Shaping a minibinder against cyclopentanol dehydrogenase

The surface this binder covers is a largely nonpolar patch of a bacterial cyclopentanol dehydrogenase, where helices and loops flank a stretch of beta strand. The binder has 68 residues and meets the patch with two strands, a helix and their adjoining loops.

Target sequence: MIVQTGSMWAIQAIGATPSAAYSAANAGVHAMVRNLAIELAPYNIRINAVAPAVVETPVYNTFLSDDQVKEVLPTFNAFHPLGRNGQPRDVAEAILFLASEQASWITGTILPVDGGVTAGRQ

Starting binder: GHHPPKEIRVYVPNDSENLNIILKYFKKDGHSIAEIMAYVEAILERLGPDASYERREDEDTVEVTIRR

Structure prediction before any mutation:
């Protein structure tokens, strides 16, 4: 089984990305995952993707100072209906589920792992 | 958007005897590698010391294969 993520950076989600532009970028990822799932199914290979929202990873340190990260990341907690940013483990558990035998009937989907963000967006 | 969507694809080859996960991420720069590696580290911690990974990086993609 193959899991693919359509990543969304918190800076893009907060600052400048209109809902329509975000949806268009993700549409390309969805089509590719679905096409690959159909093509790989005869070989018993599953492919899915995960779509995280704000997850506290070192990616933010690549364009923000350590002090800026400490100041900015907590401001994103309220972006998520569940009231907190994600941790790498939150995404890892979803990936492991999709890779497991318990997901053997799941292929061709994008799984939001996002604390509820996309449930409240169009 | 500003940049192409960052994708982490998880491929599970048909191998009933071993866990085999392929994560694939399309990128334009090195910023996205830090994100995928944070997830890989968390997966390896969950799987335990018998799990291993290898990473391949091209101009367009990062690919991490995790095996146990």
């Amino acid at each position: 089984m193959i899991v693919q993520t359509g990543s969304m950076w918190a800076i893009q989600a907060i600052g400048a990305t209109p809902s329509a532009a975000y949806s268009a970028a993700n549409a390309g990822v969805h089509a590719m995952v679905r096409n690959l799932a159909i093509e790989l199914a005869p070989y018993n290979i599953r492919i899915n993707a995960v779509a995280p929202a704000v997850v506290e990873t070192p990616v933010y340190n690549t364009f923000l100072s350590d002090d800026q990260v400490k100041e900015v990341l907590p401001t994103f907690n309220a972006f998520h209906p569940l009231g907190r940013n994600g941790q790498p483990r939150d995404v890892a558990e979803a990936i492991l589920f999709l890779a497991s035998e318990q997901a053997s009937w799941i292929t061709g989907t994008i799984l939001p792992v996002d604390g509820g963000v996309t449930a409240g967006r169009q | 958007g500003h940049h192409p969507p960052k994708e982490i694809r998880v491929y599970v080859p048909n191998d009933s005897e071993n866990l085999n996960i392929i994560l694939k991420y399309f990128k334009k720069d090195g910023h996205s590698i830090a994100e995928i590696m944070a997830y890989v580290e968390a997966i390896l911690e969950r799987l335990g010391p018998d799990a291993s990974y290898e990473r391949r990086e091209d101009e367009d993609t990062v690919e991490v294969t995790i095996r146990r």

All structures and binding outcomes here come from computer predictions of the complex, and none is measured. Substitutions are always in the binder. Each design is made from, and compared with, the parent sequence, meaning the best one so far.

At the start, binder residues E7, I8, R9 and V10 form backbone hydrogen bonds with the target's N-terminal stretch, around V3, Q4 and T5. What happens with E7Q, I8L, R9Y and V10A together?

Result: The set is predicted to be harmful. Those backbone bonds disappear, and L8 and A10 pair with target V50 and N48 instead. Alanine also gives up valine's contact with target I95, which may contribute, though no single substitution can be blamed.

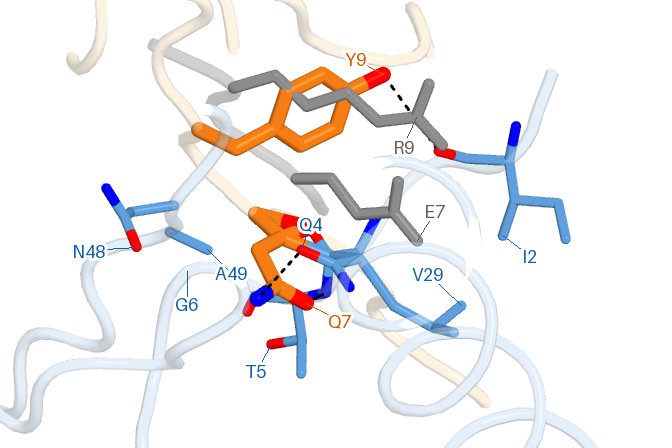
E7Q and R9Y near target Q4, V29 and A49, with old side chains gray, new ones orange and target residues blue. In every panel, a dashed line is a polar contact in that particular model; the description keeps to bonds found in a majority of the models.

E35, in the binder's helix, only grazes target T57 and V59. Does shortening it with E35D matter?

Result: The substitution is predicted to be harmless, with no clear gain. Aspartate hydrogen-bonds to target T57, but the binder moves and its P5 loses contact with the target, perhaps offsetting the bond.

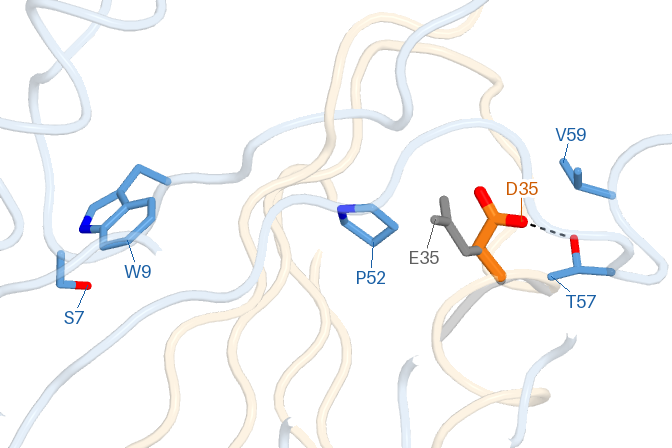
E35D beside target T57 and V59.

Binder E7, in the loop before the first strand, hydrogen-bonds to target Q4 and T5 and touches V29. How does E7P fare?

Result: E7P is predicted to be helpful and joins the parent sequence. Proline trades the hydrogen bonds for contacts with target V29, A51 and I110. Its nonpolar ring probably suits these neighbors better than a charge does, and it may stiffen the loop. The binder's first strand now lies along the target strand containing N48.

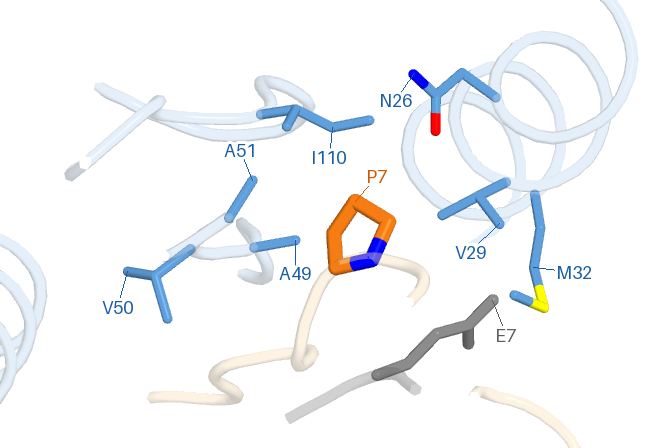
E7P among target V29, A51 and I110.

Binder H3 touches target A25, P5 meets M8 and W9, and G30 skims Q4. Binder V10 pairs with target N48 and rests against V50 and I95. What follows from H3Q, P5I, V10K and G30L?

Result: The prediction is that they are harmful. The binder repositions, and none of the four new residues keeps a stable contact. Placing a charged lysine at a nonpolar spot is a plausible cause, but its effect is not isolated.

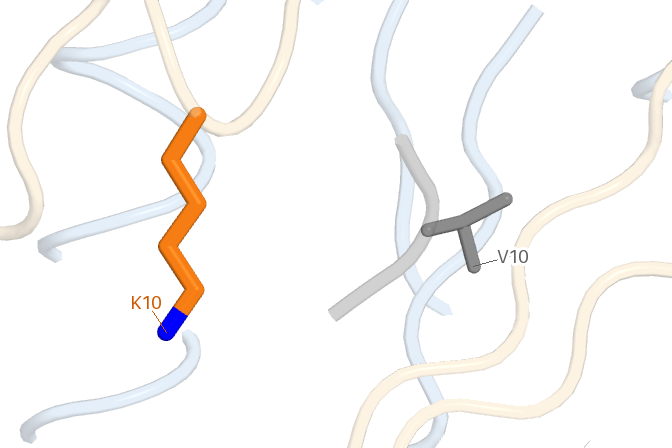
V10K, with the old binder overlaid on the new pose and no target residue near enough to draw.

A42, in the binder's helix, sits against target P88. What does A42R do?

Result: It is predicted to be very harmful, and no reliable binding arrangement emerges. A long, charged side chain probably cannot fit where the helix approaches the target so closely.

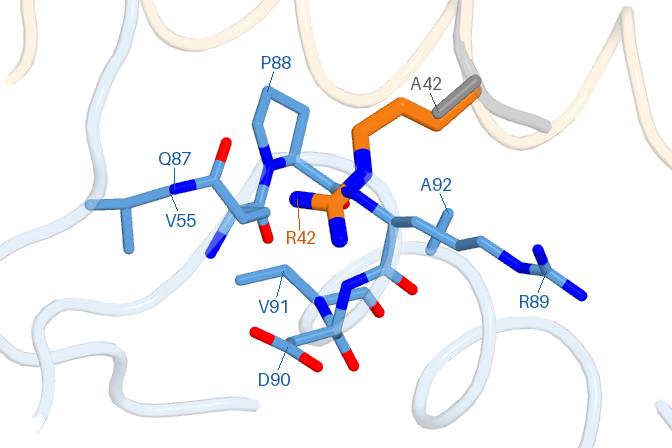
A42R overlaid on the earlier design's pose, near target P88, R89 and A92.

In the binder's opening loop, P4 touches target W9 and Y22, while K6 touches A25 and V29. Do P4E and K6L make a difference?

Result: The pair is predicted to be harmless but no improvement. The binder settles differently, with L6 against target N26 and V29 and E4 brushing T118. This loop seems able to exchange one set of contacts for another.

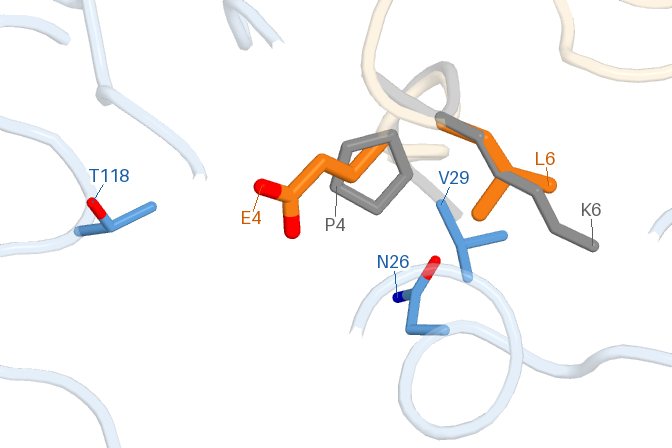
K6L and P4E near target N26, V29 and T118, with the old binder overlaid on the new pose.

L23, on the binder's second strand, leans on target I95. What comes of removing its side chain with L23G?

Result: This substitution is predicted to be severely harmful. The binder changes position, and glycine only skirts target Q4. Leucine likely provides important nonpolar cover for I95, and flexible glycine may also weaken the strand.

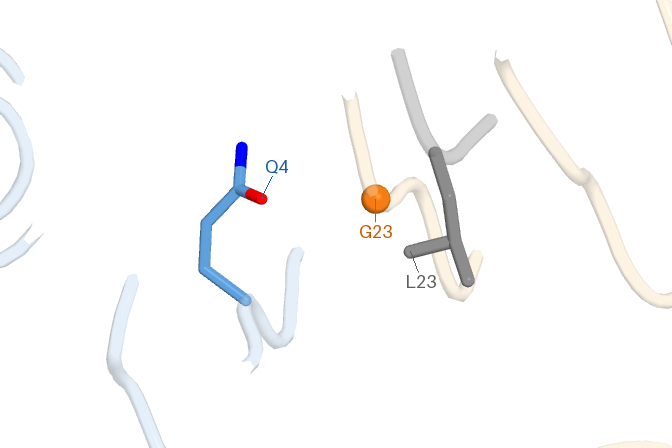
L23G near target Q4, with the old binder overlaid on the new pose.

R9, on the binder's first strand, lies against target M32 and I47, and A34 in its helix touches V59. How do R9L and A34I work out?

Result: Together they are predicted to be helpful, and both enter the parent sequence. In a somewhat altered placement, L9 retains target M32, while I34 reaches P58 as well as V59. Removing a charge from oily surroundings and extending the helix's nonpolar contact could each help, so the credit stays with the pair.

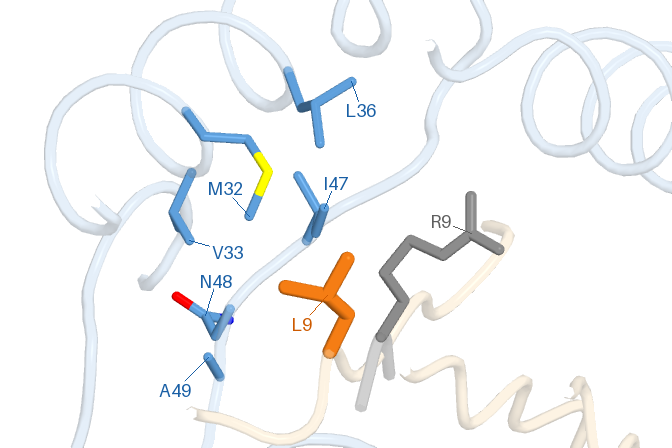
R9L beside target M32 and I47.

Binder P7 contacts target V29, N14 pairs with N44, I21 meets A99, and F26 meets M32. What is the effect of P7F, N14Q, I21N and F26N?

Result: The combination is predicted to be highly harmful. F7 spreads over target N26, V29, A51 and I110, but the binder is displaced, N21 hardly reaches A99, and N26 of the binder leaves target M32. Making two nonpolar strand residues polar may cost more than the large ring supplies.

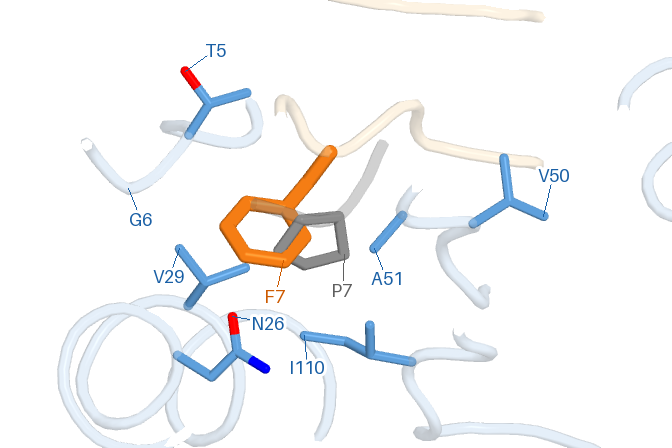
P7F among target N26, V29, A51 and I110.

Binder I8 pairs with and rests against target V50, L9 touches M32, I34 covers P58 and V59, and E35 lies just within reach of T57 and V59. What about I8Q, L9I, I34M and E35Y?

Result: These four are predicted to be strongly harmful, despite added contacts from I9 to target I47 and from M34 to T62. Q8 keeps its backbone bond, but as the binder moves, both Q8 and V10 lose their packing with target V50. Uncovering that valine is one possible explanation.

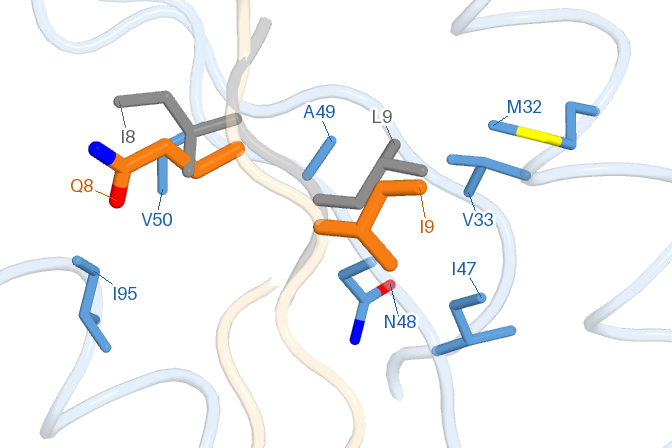
L9I and I8Q near target M32, I47 and V50.

Binder A42 still faces target P88, next to the positively charged R89. How does A42E turn out?

Result: It is predicted to be very harmful. Glutamate makes only a glancing contact with target R89, and the binder slides, losing packing along its first strand. Since both charges fare badly here, the site probably needs something small and uncharged.

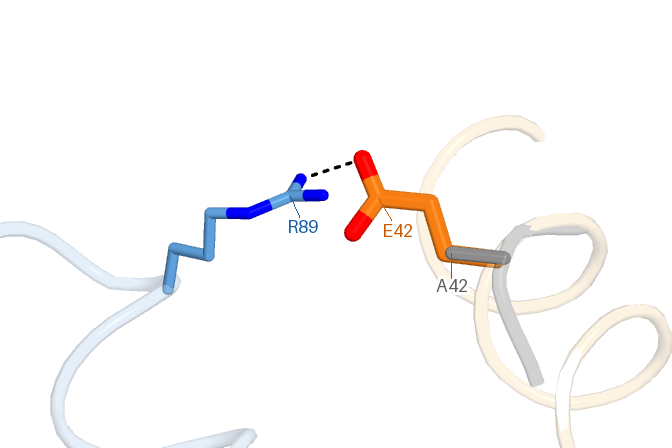
A42E near target R89, with the old binder overlaid on the new pose.

Binder P13 lightly touches target N44 and I45, and L23 covers I95. Where do P13T and L23D lead?

Result: The predicted effect is severely harmful. T13 remains marginal, D23 has no lasting contact, and the shifted binder loses packing with target V50, L40 and R46. The earlier glycine result makes the loss of leucine the likelier cause, although T13 is not tested alone.

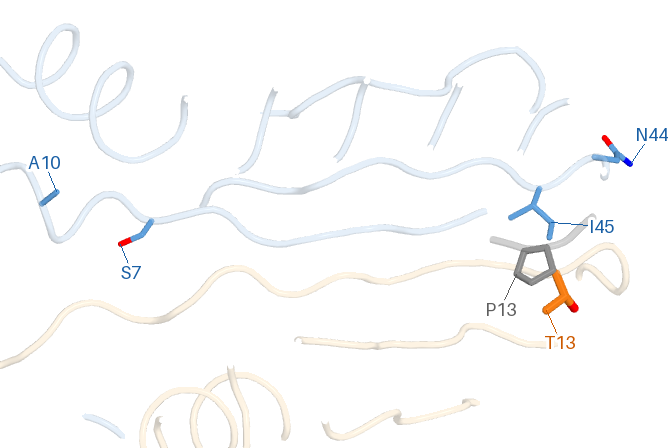
P13T near target N44 and I45.

Binder E35 remains at the fringe of target T57 and V59. What does the rigid ring of E35P bring?

Result: E35P is predicted to be harmless, leaving the parent sequence in place. Proline touches target V59, while binder V10 loses V50. Position 35 lies near the start of the helix, where proline is often tolerated.

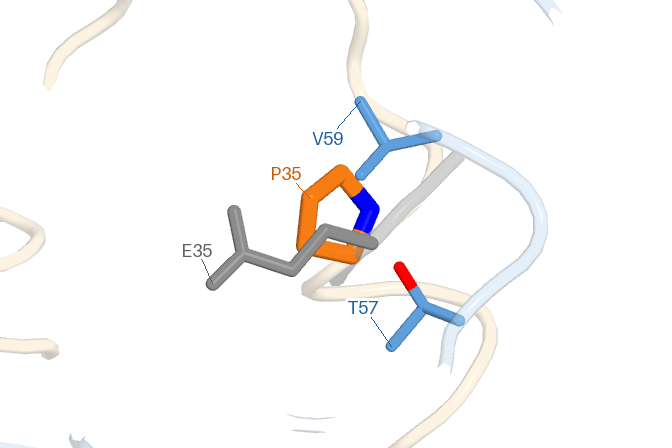
E35P beside target T57 and V59.

Binder H2 has no regular partner and N14 pairs with target N44. Binder Y11 nestles among target I14, L40, I45 and I47, and Y39 among P52, V55, P88 and V91. What do H2Q, Y11W, N14S and Y39A do?

Result: They are predicted to be highly harmful. The binder rearranges, with W11 moving to target R46 and A99, S14 detached, Q2 still free, and A39 scarcely reaching the target. Vacating both tyrosine sites probably sacrifices much nonpolar packing, though the separate costs are unknown.

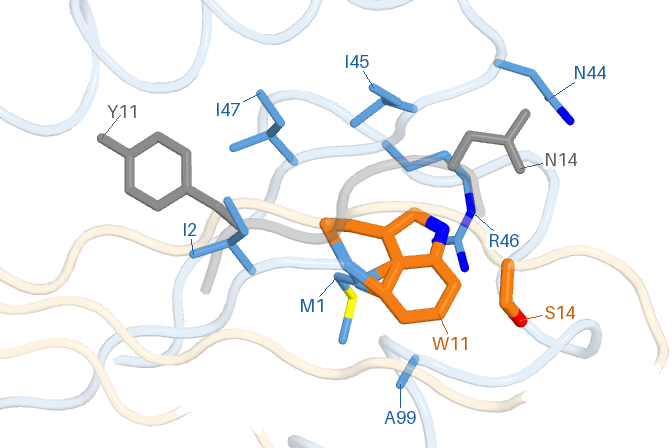
Y11W and N14S near target N44, R46, I47 and A99.

D29, in a binder loop, makes no consistent contact with the target. Does removing its charge with D29N matter?

Result: Harmless but unproductive is the prediction. Asparagine also stays clear of the target, so the charge here seems unimportant.

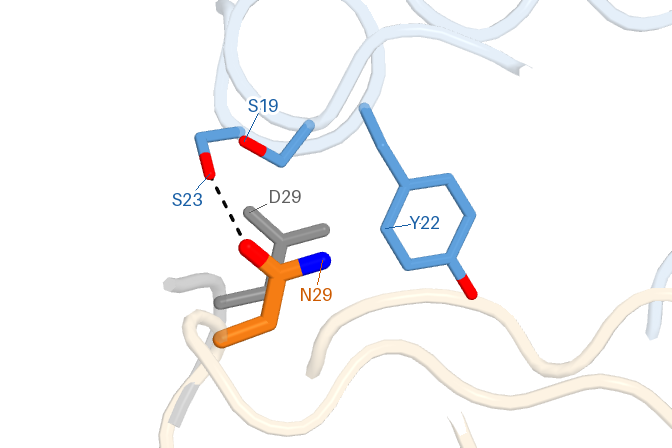
D29N with target S19, Y22 and S23.

Binder V12 pairs with target R46 and touches A99, N14 pairs with N44, L19 grazes A99, and K28 is free. How do V12W, N14Q, L19W and K28L perform?

Result: This design is predicted to be strongly harmful to binding. W12 contacts target A99 and W19 reaches L96, but the backbone pairing with R46 and N44 is lost, along with first-strand packing against M32, L40 and V50. The bulky rings may push the strand out of alignment.

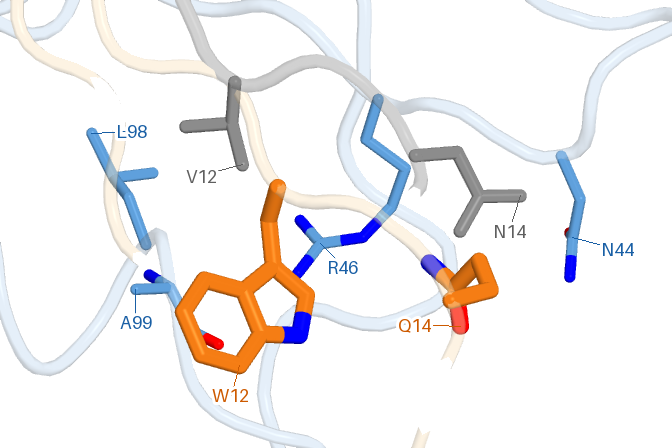
V12W and N14Q near target N44, R46 and A99.

Binder P4 is now free, P13 skims target I45, and A38 touches T57 and P88. Binder R46 contacts target L96 and forms a salt bridge with E93, close to the like-charged R89. What comes of P4S, P13K, A38S and R46E?

Result: The group is predicted to be helpful, and all four pass into the parent sequence. E46 bridges to target R89 and keeps L96, though it now sits near the like-charged E93. K13 hydrogen-bonds to the backbone of target Y43 and lies against I45, S38 preserves alanine's contacts, and S4 stays free. The new polar interactions may explain the gain, but neither is isolated.

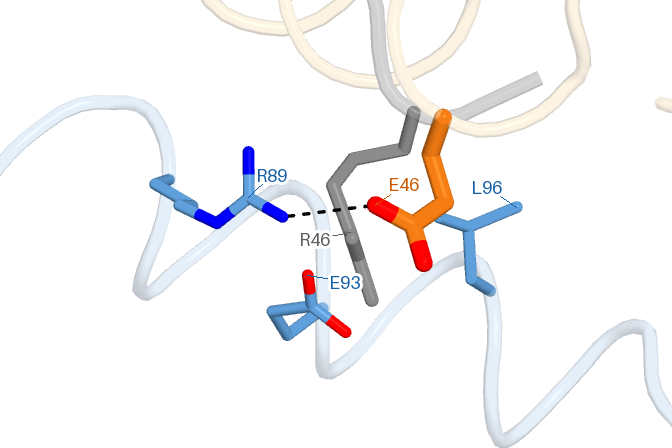
R46E beside target R89, E93 and L96.

Binder V10 pairs with target N48 and contacts V50 and I95. What does the slightly larger V10I change?

Result: It is predicted to be harmless, without a clear benefit, and valine stays. Isoleucine keeps these interactions and adds target A49, suggesting that either branched side chain fits.

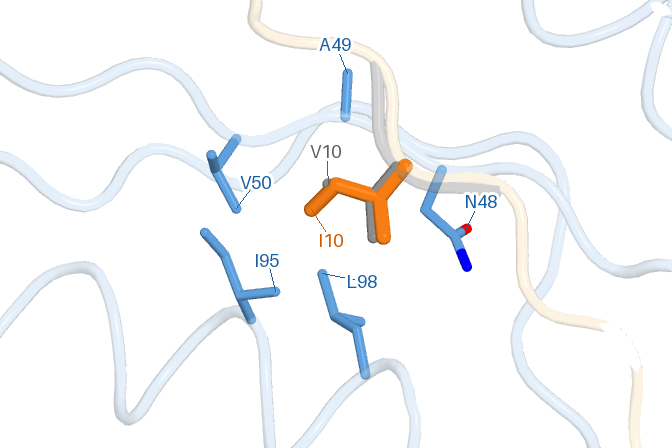
V10I among target N48, A49, V50 and I95.

The best design overall carries P4S, E7P, R9L, P13K, A34I, A38S and R46E. It is predicted to bind far better than the starting binder, with a confidently modeled interface.

Final binder: GHHSPKPILVYVKNDSENLNIILKYFKKDGHSIIEIMSYVEAILEELGPDASYERREDEDTVEVTIRR

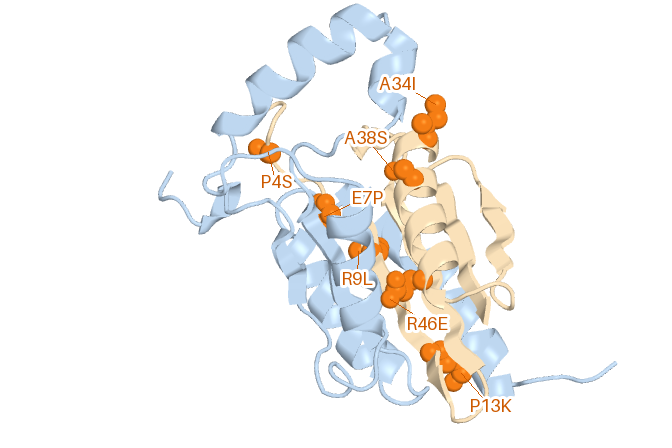
The final complex, with the target pale blue, the binder pale orange and side chains that differ from the start as orange spheres.

The predictions favor a binder strand whose residues 8, 10 and 12 pair with the backbone of target V50, N48 and R46, surrounded by nonpolar packing. Single substitutions support proline at binder position 7 against target V29, valine or isoleucine at 10 against V50 and I95, leucine at 23 against I95, and small alanine at 42 near P88.

With evidence only from grouped changes, they also favor nonpolar binder residues at 8, 9, 21, 26 and 34, covering target V50, M32, A99, P58 and V59, and tyrosines at 11 and 39, facing target L40 and I47, and V55 and V91, respectively. Binder K13 and E46 offer polar links to target Y43 and R89, while positions 4, 6, 29 and 35 tolerate some variation. The predictions argue against long charged side chains at 42 and loss of leucine at 23 and, less directly, against polar replacements in the nonpolar contacts or bulky rings that disturb the strand pairing.